The target is a putative KH-domain RNA-binding protein from Pseudomonadota, possibly a ribosomal protein; the sequence used may be just one domain. The site spans helices and adjoining loops, where aliphatic side chains lie among charged ones. The binder is a nanobody (VHH).

Target sequence: MDTSLKQSLKAKAHHLKPVVLMGAKGLTLPVIEETNVALLAHELIKVKINGIEKSERQIIAIELCKQLHAELIQLIGNTAIIYRENVTD

Starting nanobody: QVQLQESGGGLVQPGGSLRLSCAASGFNFRVKFMSWVRQAPEKGLEWVSTIEGISGDAYYKDSVKGRFTVSRDNAKNTLYLQMNSLKPEDAAQYYCARVNLYGIFSGPFDFDLRGQGTQVTVSS

Structure prediction before any mutation:
Amino acid sequence: MDTSLKQSLKAKAHHLKPVVLMGAKGLTLPVIEETNVALLAHELIKVKINGIEKSERQIIAIELCKQLHAELIQLIGNTAIIYRENVTD
Amino acid sequence: QVQLQESGGGLVQPGGSLRLSCAASGFNFRVKFMSWVRQAPEKGLEWVSTIEGISGDAYYKDSVKGRFTVSRDNAKNTLYLQMNSLKPEDAAQYYCARVNLYGIFSGPFDFDLRGQGTQVTVSS
Repeated sequence: MDTSLKQSLKAKAHHLKPVVLMGAKGLTLPVIEETNVALLAHELIKVKINGIEKSERQIIAIELCKQLHAELIQLIGNTAIIYRENVTD
Repeated sequence: QVQLQESGGGLVQPGGSLRLSCAASGFNFRVKFMSWVRQAPEKGLEWVSTIEGISGDAYYKDSVKGRFTVSRDNAKNTLYLQMNSLKPEDAAQYYCARVNLYGIFSGPFDFDLRGQGTQVTVSS
């Protein structure tokens, strides 16, 4: 991802509310499905990762993005900002 | 080195039990969904069971529900399949597989890594 694009996405994300809530169960089928729907609808979203230790949050956010072919823009505390551009085949 | 190594297969009588193990290395096992799949002669690959990473929630093919139990030990990077009440139709090469969850939007579970398998034979 281009560095200037990443910076603009960080700025846009500042005012977003979390649209996906991940609990202590972590990466579950419902969470992954819900995140995919949110990315299709909004492209840039916040995912709140609750009940997960700080050292594990980055690993889980990276894995979520890998599984959904999304980009991890930023992880601040318990909130992951992720992006997936919707493209027409 | 990314690896999956299955063990615990063997010969058992109908109604018997076996416990399969799968040792994982070279990747973050705890966050990956894992599956057992099997292949019998002259058949394609058949999904048996899937277990989520952190939660441990499990899913089963209908024909094995109540007889098979999938489990994992994330501290040991090991996946297990307890097989009880084995039937001749359960005889197959059993594979441990790492799930590619992006594929769930287009059908059944898809896999991006698989071990060499362990043979389960059920005969009187």

All structures and effects here are predicted, and none comes from measurement. Numbering runs sequentially along each chain rather than following an antibody scheme. Every replacement is in the binder, and each variant is made from and compared with the baseline, the best design so far.

The first variant, p.Leu101Phe, changes a CDR3 leucine that lies against target Ile32 and Gln67 and hydrogen-bonds to the latter through its backbone. Compared with the baseline, this binder shows a large gain in predicted affinity, and the replacement is kept. Phe101 rests on target Lys66, Gln67 and His69. Binder Asn100 gains hydrogen bonds to target Lys66 and Gln67, and binder Ser55 a backbone bond to target Lys25, though some packing elsewhere is lost. The broader ring probably suits this helix end and helps seat the loops.

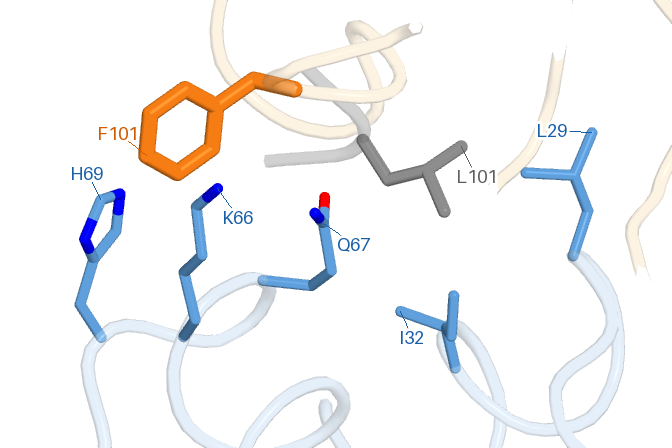
Replacement p.Leu101Phe, with the old side chain in gray, the new one in orange and target residues, including Lys66, Gln67 and His69, in blue. Throughout, dashed lines are the polar contacts of just the one model drawn; the description keeps to bonds found in a majority of the models.

In CDR2, p.Glu52Ala comes with p.Asp57Tyr. Glu52 touches target Thr28 and hydrogen-bonds to the backbone of Leu29, while Asp57 forms a salt bridge with target Lys25. Taken together, the replacements are predicted to strongly disfavor binding, and both are dropped. No reliable binding pose emerges. Removing two polar anchors is a plausible cause, but their contributions cannot be separated.

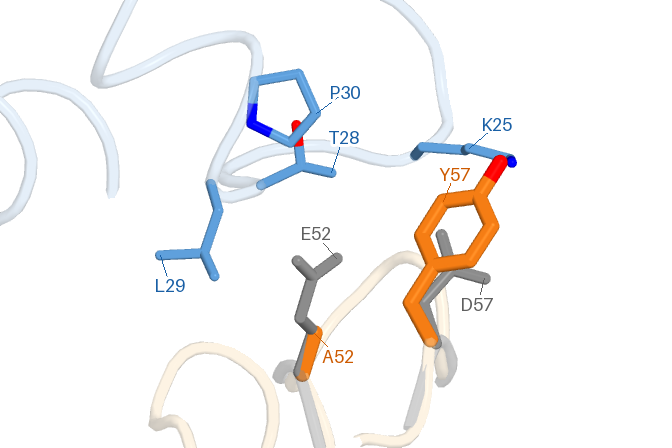
The p.Glu52Ala and p.Asp57Tyr variant laid onto the earlier pose, near target Lys25, Thr28 and Leu29.

Replacement p.Val31Met lengthens a CDR1 side chain that sits on target Ile59 and Ile60. Swapping it in is expected to leave a weaker binder, so valine stays. Met31 keeps both contacts and reaches target Glu63, yet binder Ser55 and Asn100 lose their hydrogen bonds. The longer chain may shift the binder, trading those bonds for extra packing.

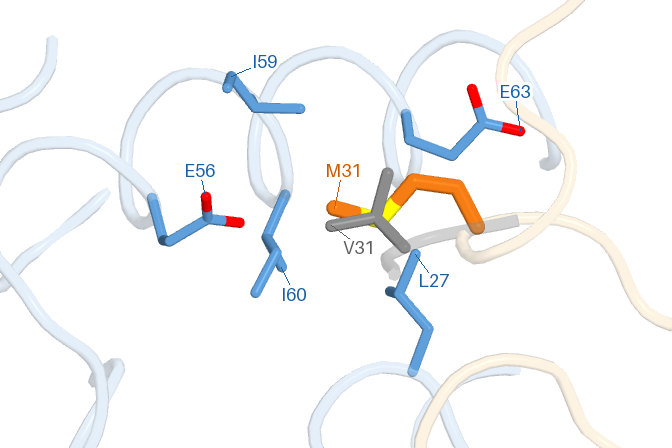
Replacement p.Val31Met beside target Ile59, Ile60 and Glu63.

With p.Tyr59Phe, a CDR2 ring that leans on target Leu29 loses its hydroxyl. Relative to the baseline, the variant shows a large loss of computed affinity and is set aside. It cannot be placed on the target with confidence. The contacts do not explain this, since phenylalanine could in principle pack the same way.

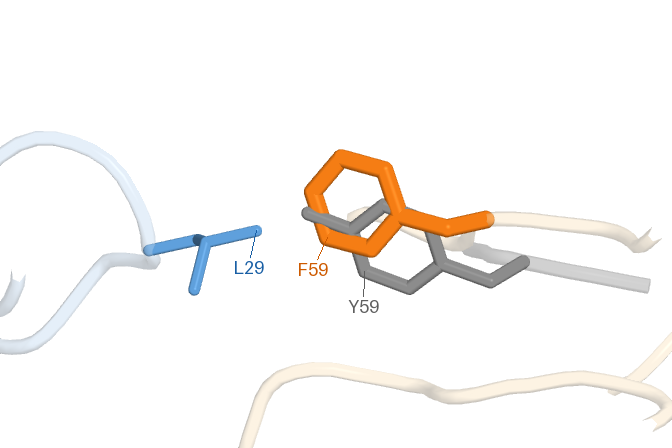
Replacement p.Tyr59Phe beside target Leu29.

The next variant pairs p.Ile54Arg in CDR2 with p.Asp112Ser in CDR3. Ile54 lies along target Lys25, and Asp112 only grazes target Lys66. As a pair, they appear in the prediction to disfavor binding heavily, and neither is kept. The pose is unresolved. Both make the binder more positive near target lysines, so repulsion may contribute.

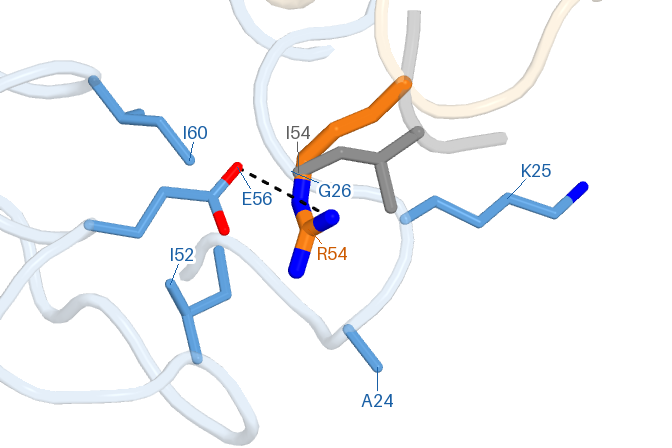
Replacement p.Ile54Arg near target Lys25, Gly26, Ile52 and Glu56.

Another variant combines p.Ile54Leu, at the same contact with target Lys25, and p.Phe105Glu, at a CDR3 ring resting on target Asn36. Swapping these in is predicted to weaken binding, and the baseline stands. Leu54 merely brushes target Lys25, Gly26, Ile52 and Ile60, while Glu105 finds no lasting partner. Looser packing at either position could be responsible.

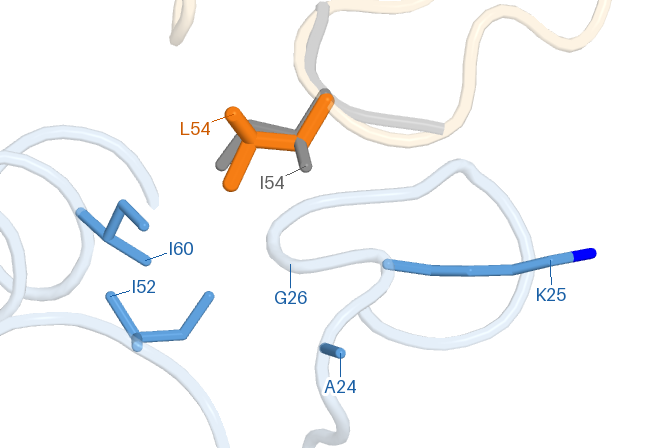
Replacement p.Ile54Leu among target Lys25, Gly26, Ile52 and Ile60.

Replacements p.Lys32Phe and p.Asp57Thr each remove a charge. Lys32, in CDR1, forms a salt bridge with target Glu63 but also sits near the like-charged target Lys66; Asp57 pairs with target Lys25. Against the baseline, the binder carrying both shows a gain in predicted affinity, and both go forward. Phe32 covers target Ile59 and Glu63, and Thr57 makes no stable contact. Binder Asn100 adds a backbone hydrogen bond to target Lys66, and binder Phe105 reaches target His69. New packing and relief of repulsion may outweigh the lost salt bridges, though neither replacement is tested alone.

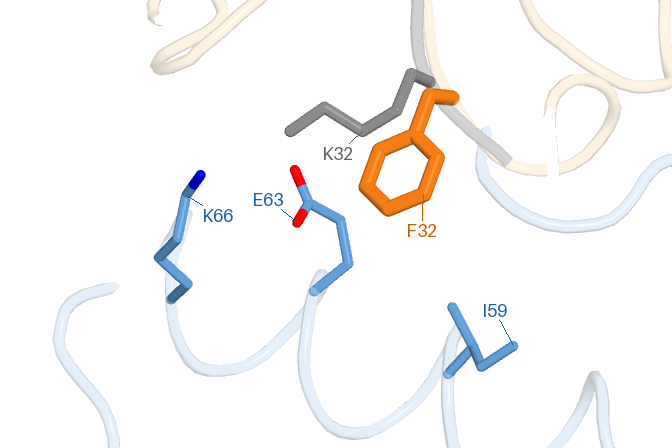
Replacement p.Lys32Phe beside target Ile59, Glu63 and Lys66.

In CDR1, p.Arg30His changes an arginine that lies against target Glu56 and forms a salt bridge with it. On its own, the replacement is predicted to strongly disfavor binding, so arginine remains. His30 still touches and hydrogen-bonds to the glutamate, while binder Phe32 leaves target Ile59. A shorter, mostly neutral side chain is probably a poor substitute in this charge pair.

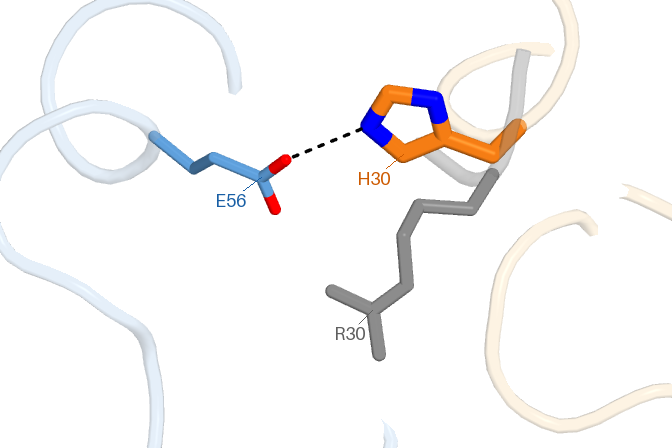
Replacement p.Arg30His facing target Glu56.

The variant with p.Phe32Asn and p.Asn100Pro alters the ring on target Ile59 and Glu63 and the CDR3 asparagine bonded to target Lys66 and Gln67. Introducing both is expected to leave a much weaker binder, and they are discarded. Asn32 touches only target Glu63. Pro100 meets target Gln67 without the former hydrogen bonds, and binder Phe101 comes off target Lys66 and His69. Proline lacks both a backbone NH and a polar side chain, which may disturb this loop, although losing the ring could also matter.

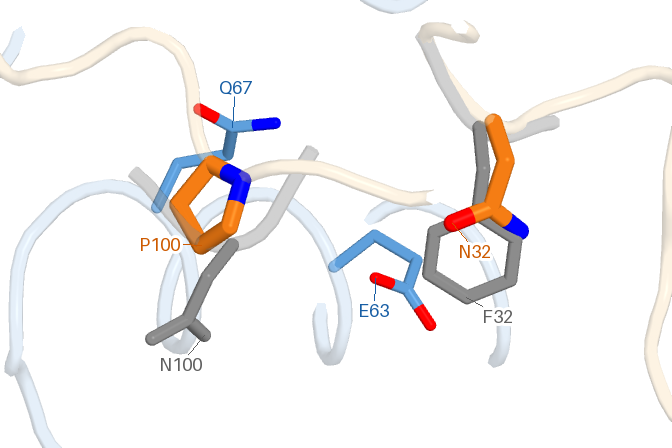
Replacements p.Asn100Pro and p.Phe32Asn near target Glu63 and Gln67, with the old binder laid onto the new pose.

Next, p.Arg30Asn accompanies p.Tyr102Phe. Arg30 pairs with target Glu56. Tyr102, in CDR3, contacts target Leu29, Ile32 and Gln67, hydrogen-bonding to Glu63 and, through its backbone, to Gln67. Compared with the baseline, this binder loses modelled affinity and is not retained. Asn30 offers a hydrogen bond in place of the salt bridge, and Phe102 keeps the tyrosine's contacts except the bond to target Glu63. Binder Phe32 and Phe105 also lose some packing. The missing charge is a likely factor, in line with p.Arg30His, but it is not isolated here.

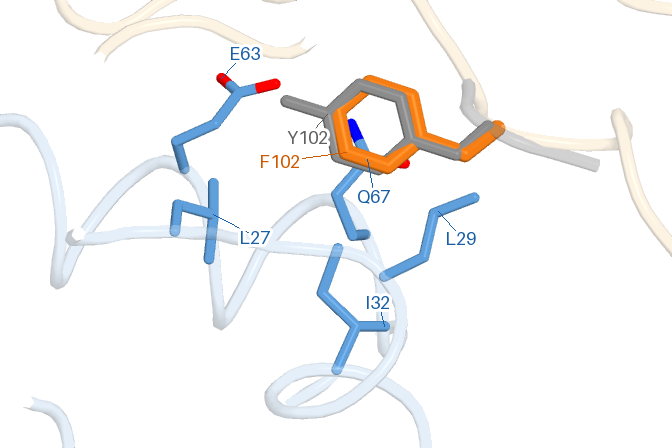
Replacement p.Tyr102Phe among target Leu29, Ile32, Glu63 and Gln67.

Replacements p.Tyr102Ile and p.Phe105Ile exchange two CDR3 rings for branched aliphatic chains. Tyr102 has the contacts just described, and Phe105 meets target Asn36, Leu68 and His69. Together they are predicted to favor binding, and both join the baseline. Ile102 retains target Leu29 and the backbone bond to Gln67, Ile105 retains target Asn36 and Leu68, and binder Ile104 now reaches target Leu29. Smaller nonpolar side chains may let the loop settle better, and the tyrosine's bond to target Glu63 seems dispensable in this setting.

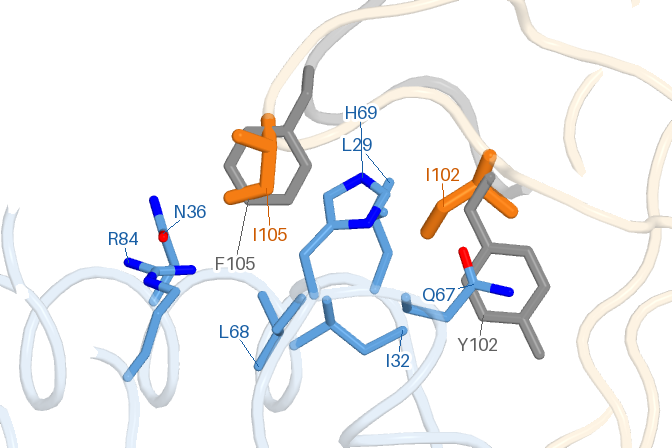
Replacements p.Phe105Ile and p.Tyr102Ile near target Leu29, Asn36, Gln67 and Leu68.

With p.Phe101Asp, a short acid takes the place of the ring lying across target Lys66, Gln67 and His69. The swap is expected to leave a far weaker binder, so phenylalanine stays. Asp101 hydrogen-bonds to target His69, but the ring's packing is gone, and binder Asn100, Ile104 and Ile105 all lose interactions. This suggests that the ring supports the surrounding loop.

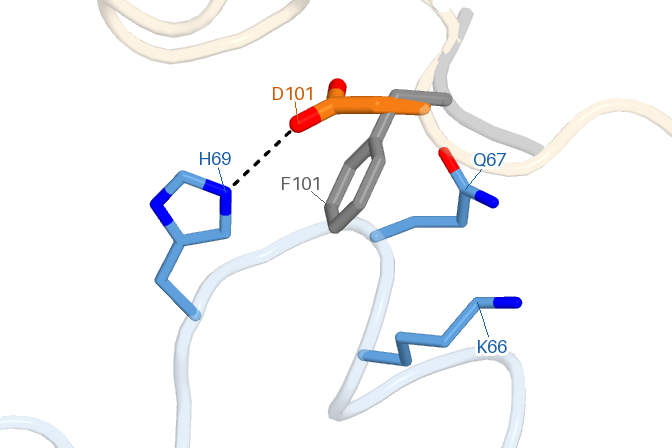
Replacement p.Phe101Asp beside target Lys66, Gln67 and His69.

Replacement p.Glu52Asp shortens the CDR2 acid that touches target Thr28 and bonds to the backbone of Leu29. Relative to the baseline, predicted affinity falls sharply, and glutamate is retained. Asp52 only skims target Leu27 and Thr28, without the hydrogen bond. Since the charge is unchanged, reach is probably what counts.

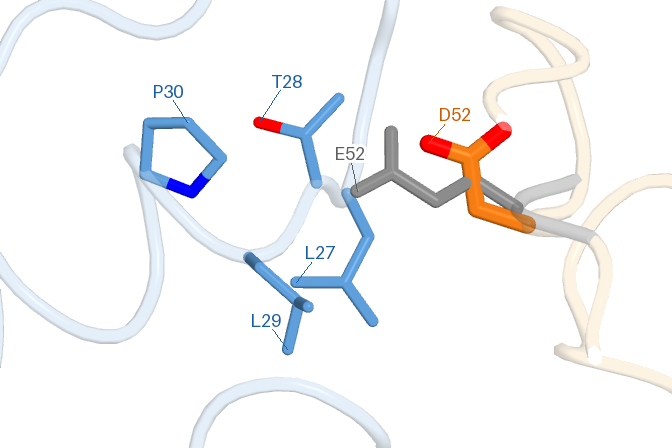
Replacement p.Glu52Asp near target Leu27, Thr28 and Leu29.

In CDR1, p.Phe33Thr changes a ring spanning target Leu27, Thr28 and Leu29. Taken alone, it is computed to disfavor binding greatly and is dropped. Thr33 hardly reaches target Leu27, and binder Ser55 and Asn100 lose hydrogen bonds. Target Lys66 gains a salt bridge with binder Asp112 but also comes near the positive binder Arg98. Threonine is probably too small to fill the space, allowing the interface to shift.

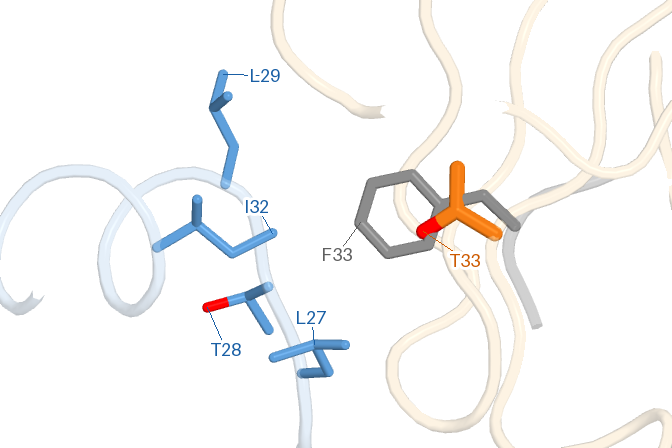
Replacement p.Phe33Thr beside target Leu27, Thr28, Leu29 and Ile32.

Replacements p.Val31Trp and p.Ile102Gln alter the valine on target Ile59 and Ile60 and the isoleucine that touches target Leu29 and bonds through its backbone to Gln67. Swapping them in is predicted to leave a much weaker binder, and the baseline is unchanged. No dependable pose is found. Crowding by tryptophan, a polar glutamine against a leucine, or both could be the cause.

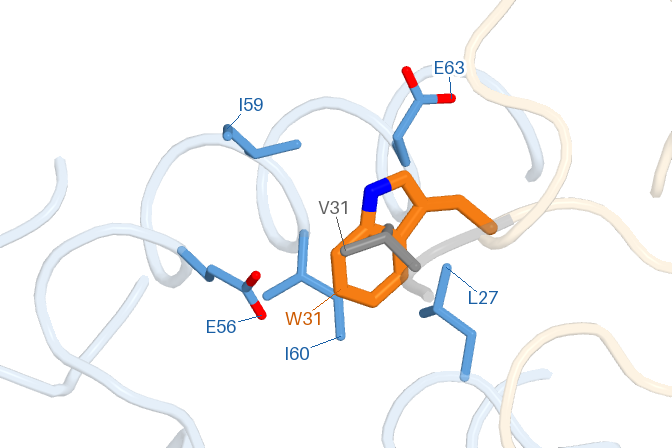
Replacement p.Val31Trp near target Leu27, Ile59, Ile60 and Glu63.

Within CDR3, p.Phe101Thr comes with p.Ile104Tyr. Phe101 covers target Lys66, Gln67 and His69, and Ile104 touches target Leu29 and Glu33. Compared with the baseline, the variant shows a loss of predicted affinity and is not kept. Thr101 makes only glancing contact with target Gln67, Tyr104 lies on target Glu33 and Asn36, and binder Ser55 loses its backbone bond. Removing the phenylalanine is a plausible cause, though the tyrosine's share is unknown.

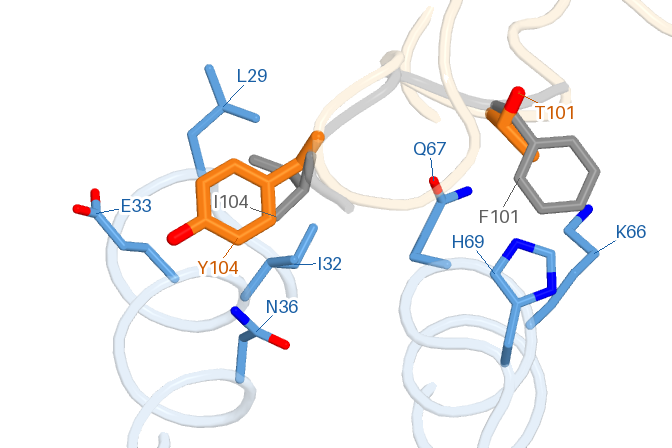
Replacements p.Ile104Tyr and p.Phe101Thr near target Leu29, Glu33, Asn36 and Gln67.

The best design overall carries p.Lys32Phe, p.Asp57Thr, p.Leu101Phe, p.Tyr102Ile and p.Phe105Ile. It is predicted to bind far better than the starting nanobody, and its interface is modelled with confidence.

Final sequence: QVQLQESGGGLVQPGGSLRLSCAASGFNFRVFFMSWVRQAPEKGLEWVSTIEGISGTAYYKDSVKGRFTVSRDNAKNTLYLQMNSLKPEDAAQYYCARVNFIGIISGPFDFDLRGQGTQVTVSS

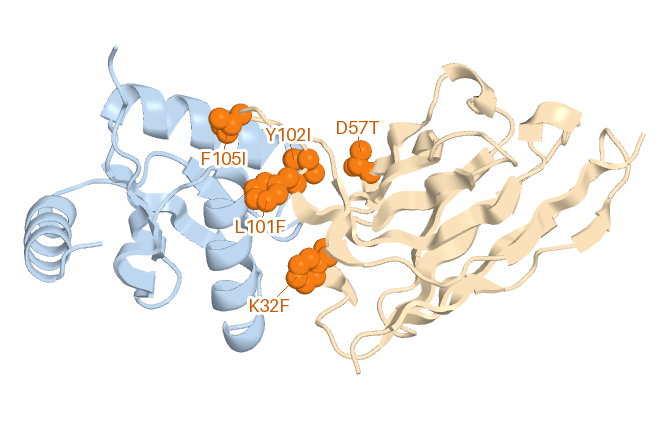
The whole final complex, with the target in pale blue, the binder in pale orange and side chains that differ from the start as orange spheres.

The predictions favor a binder with aromatic rings on two patches: Phe33 on target Leu27 to Leu29, and Phe101 on target Lys66, Gln67 and His69. They also favor long polar anchors, with binder Arg30 pairing with target Glu56 and binder Glu52 reaching the backbone of target Leu29. Single replacements further support a compact Val31 against target Ile59 and Ile60, and Tyr59, hydroxyl included, beside target Leu29.

Paired replacements point less firmly to phenylalanine at binder position 32, isoleucines at 54, 102, 104 and 105, and a hydrogen-bonding asparagine at 100; an acid at 57 appears optional. The predictions argue against shrinking the rings at binder positions 33 and 101, shortening or neutralizing the anchors, enlarging position 31, and putting polar or charged side chains where nonpolar ones now pack.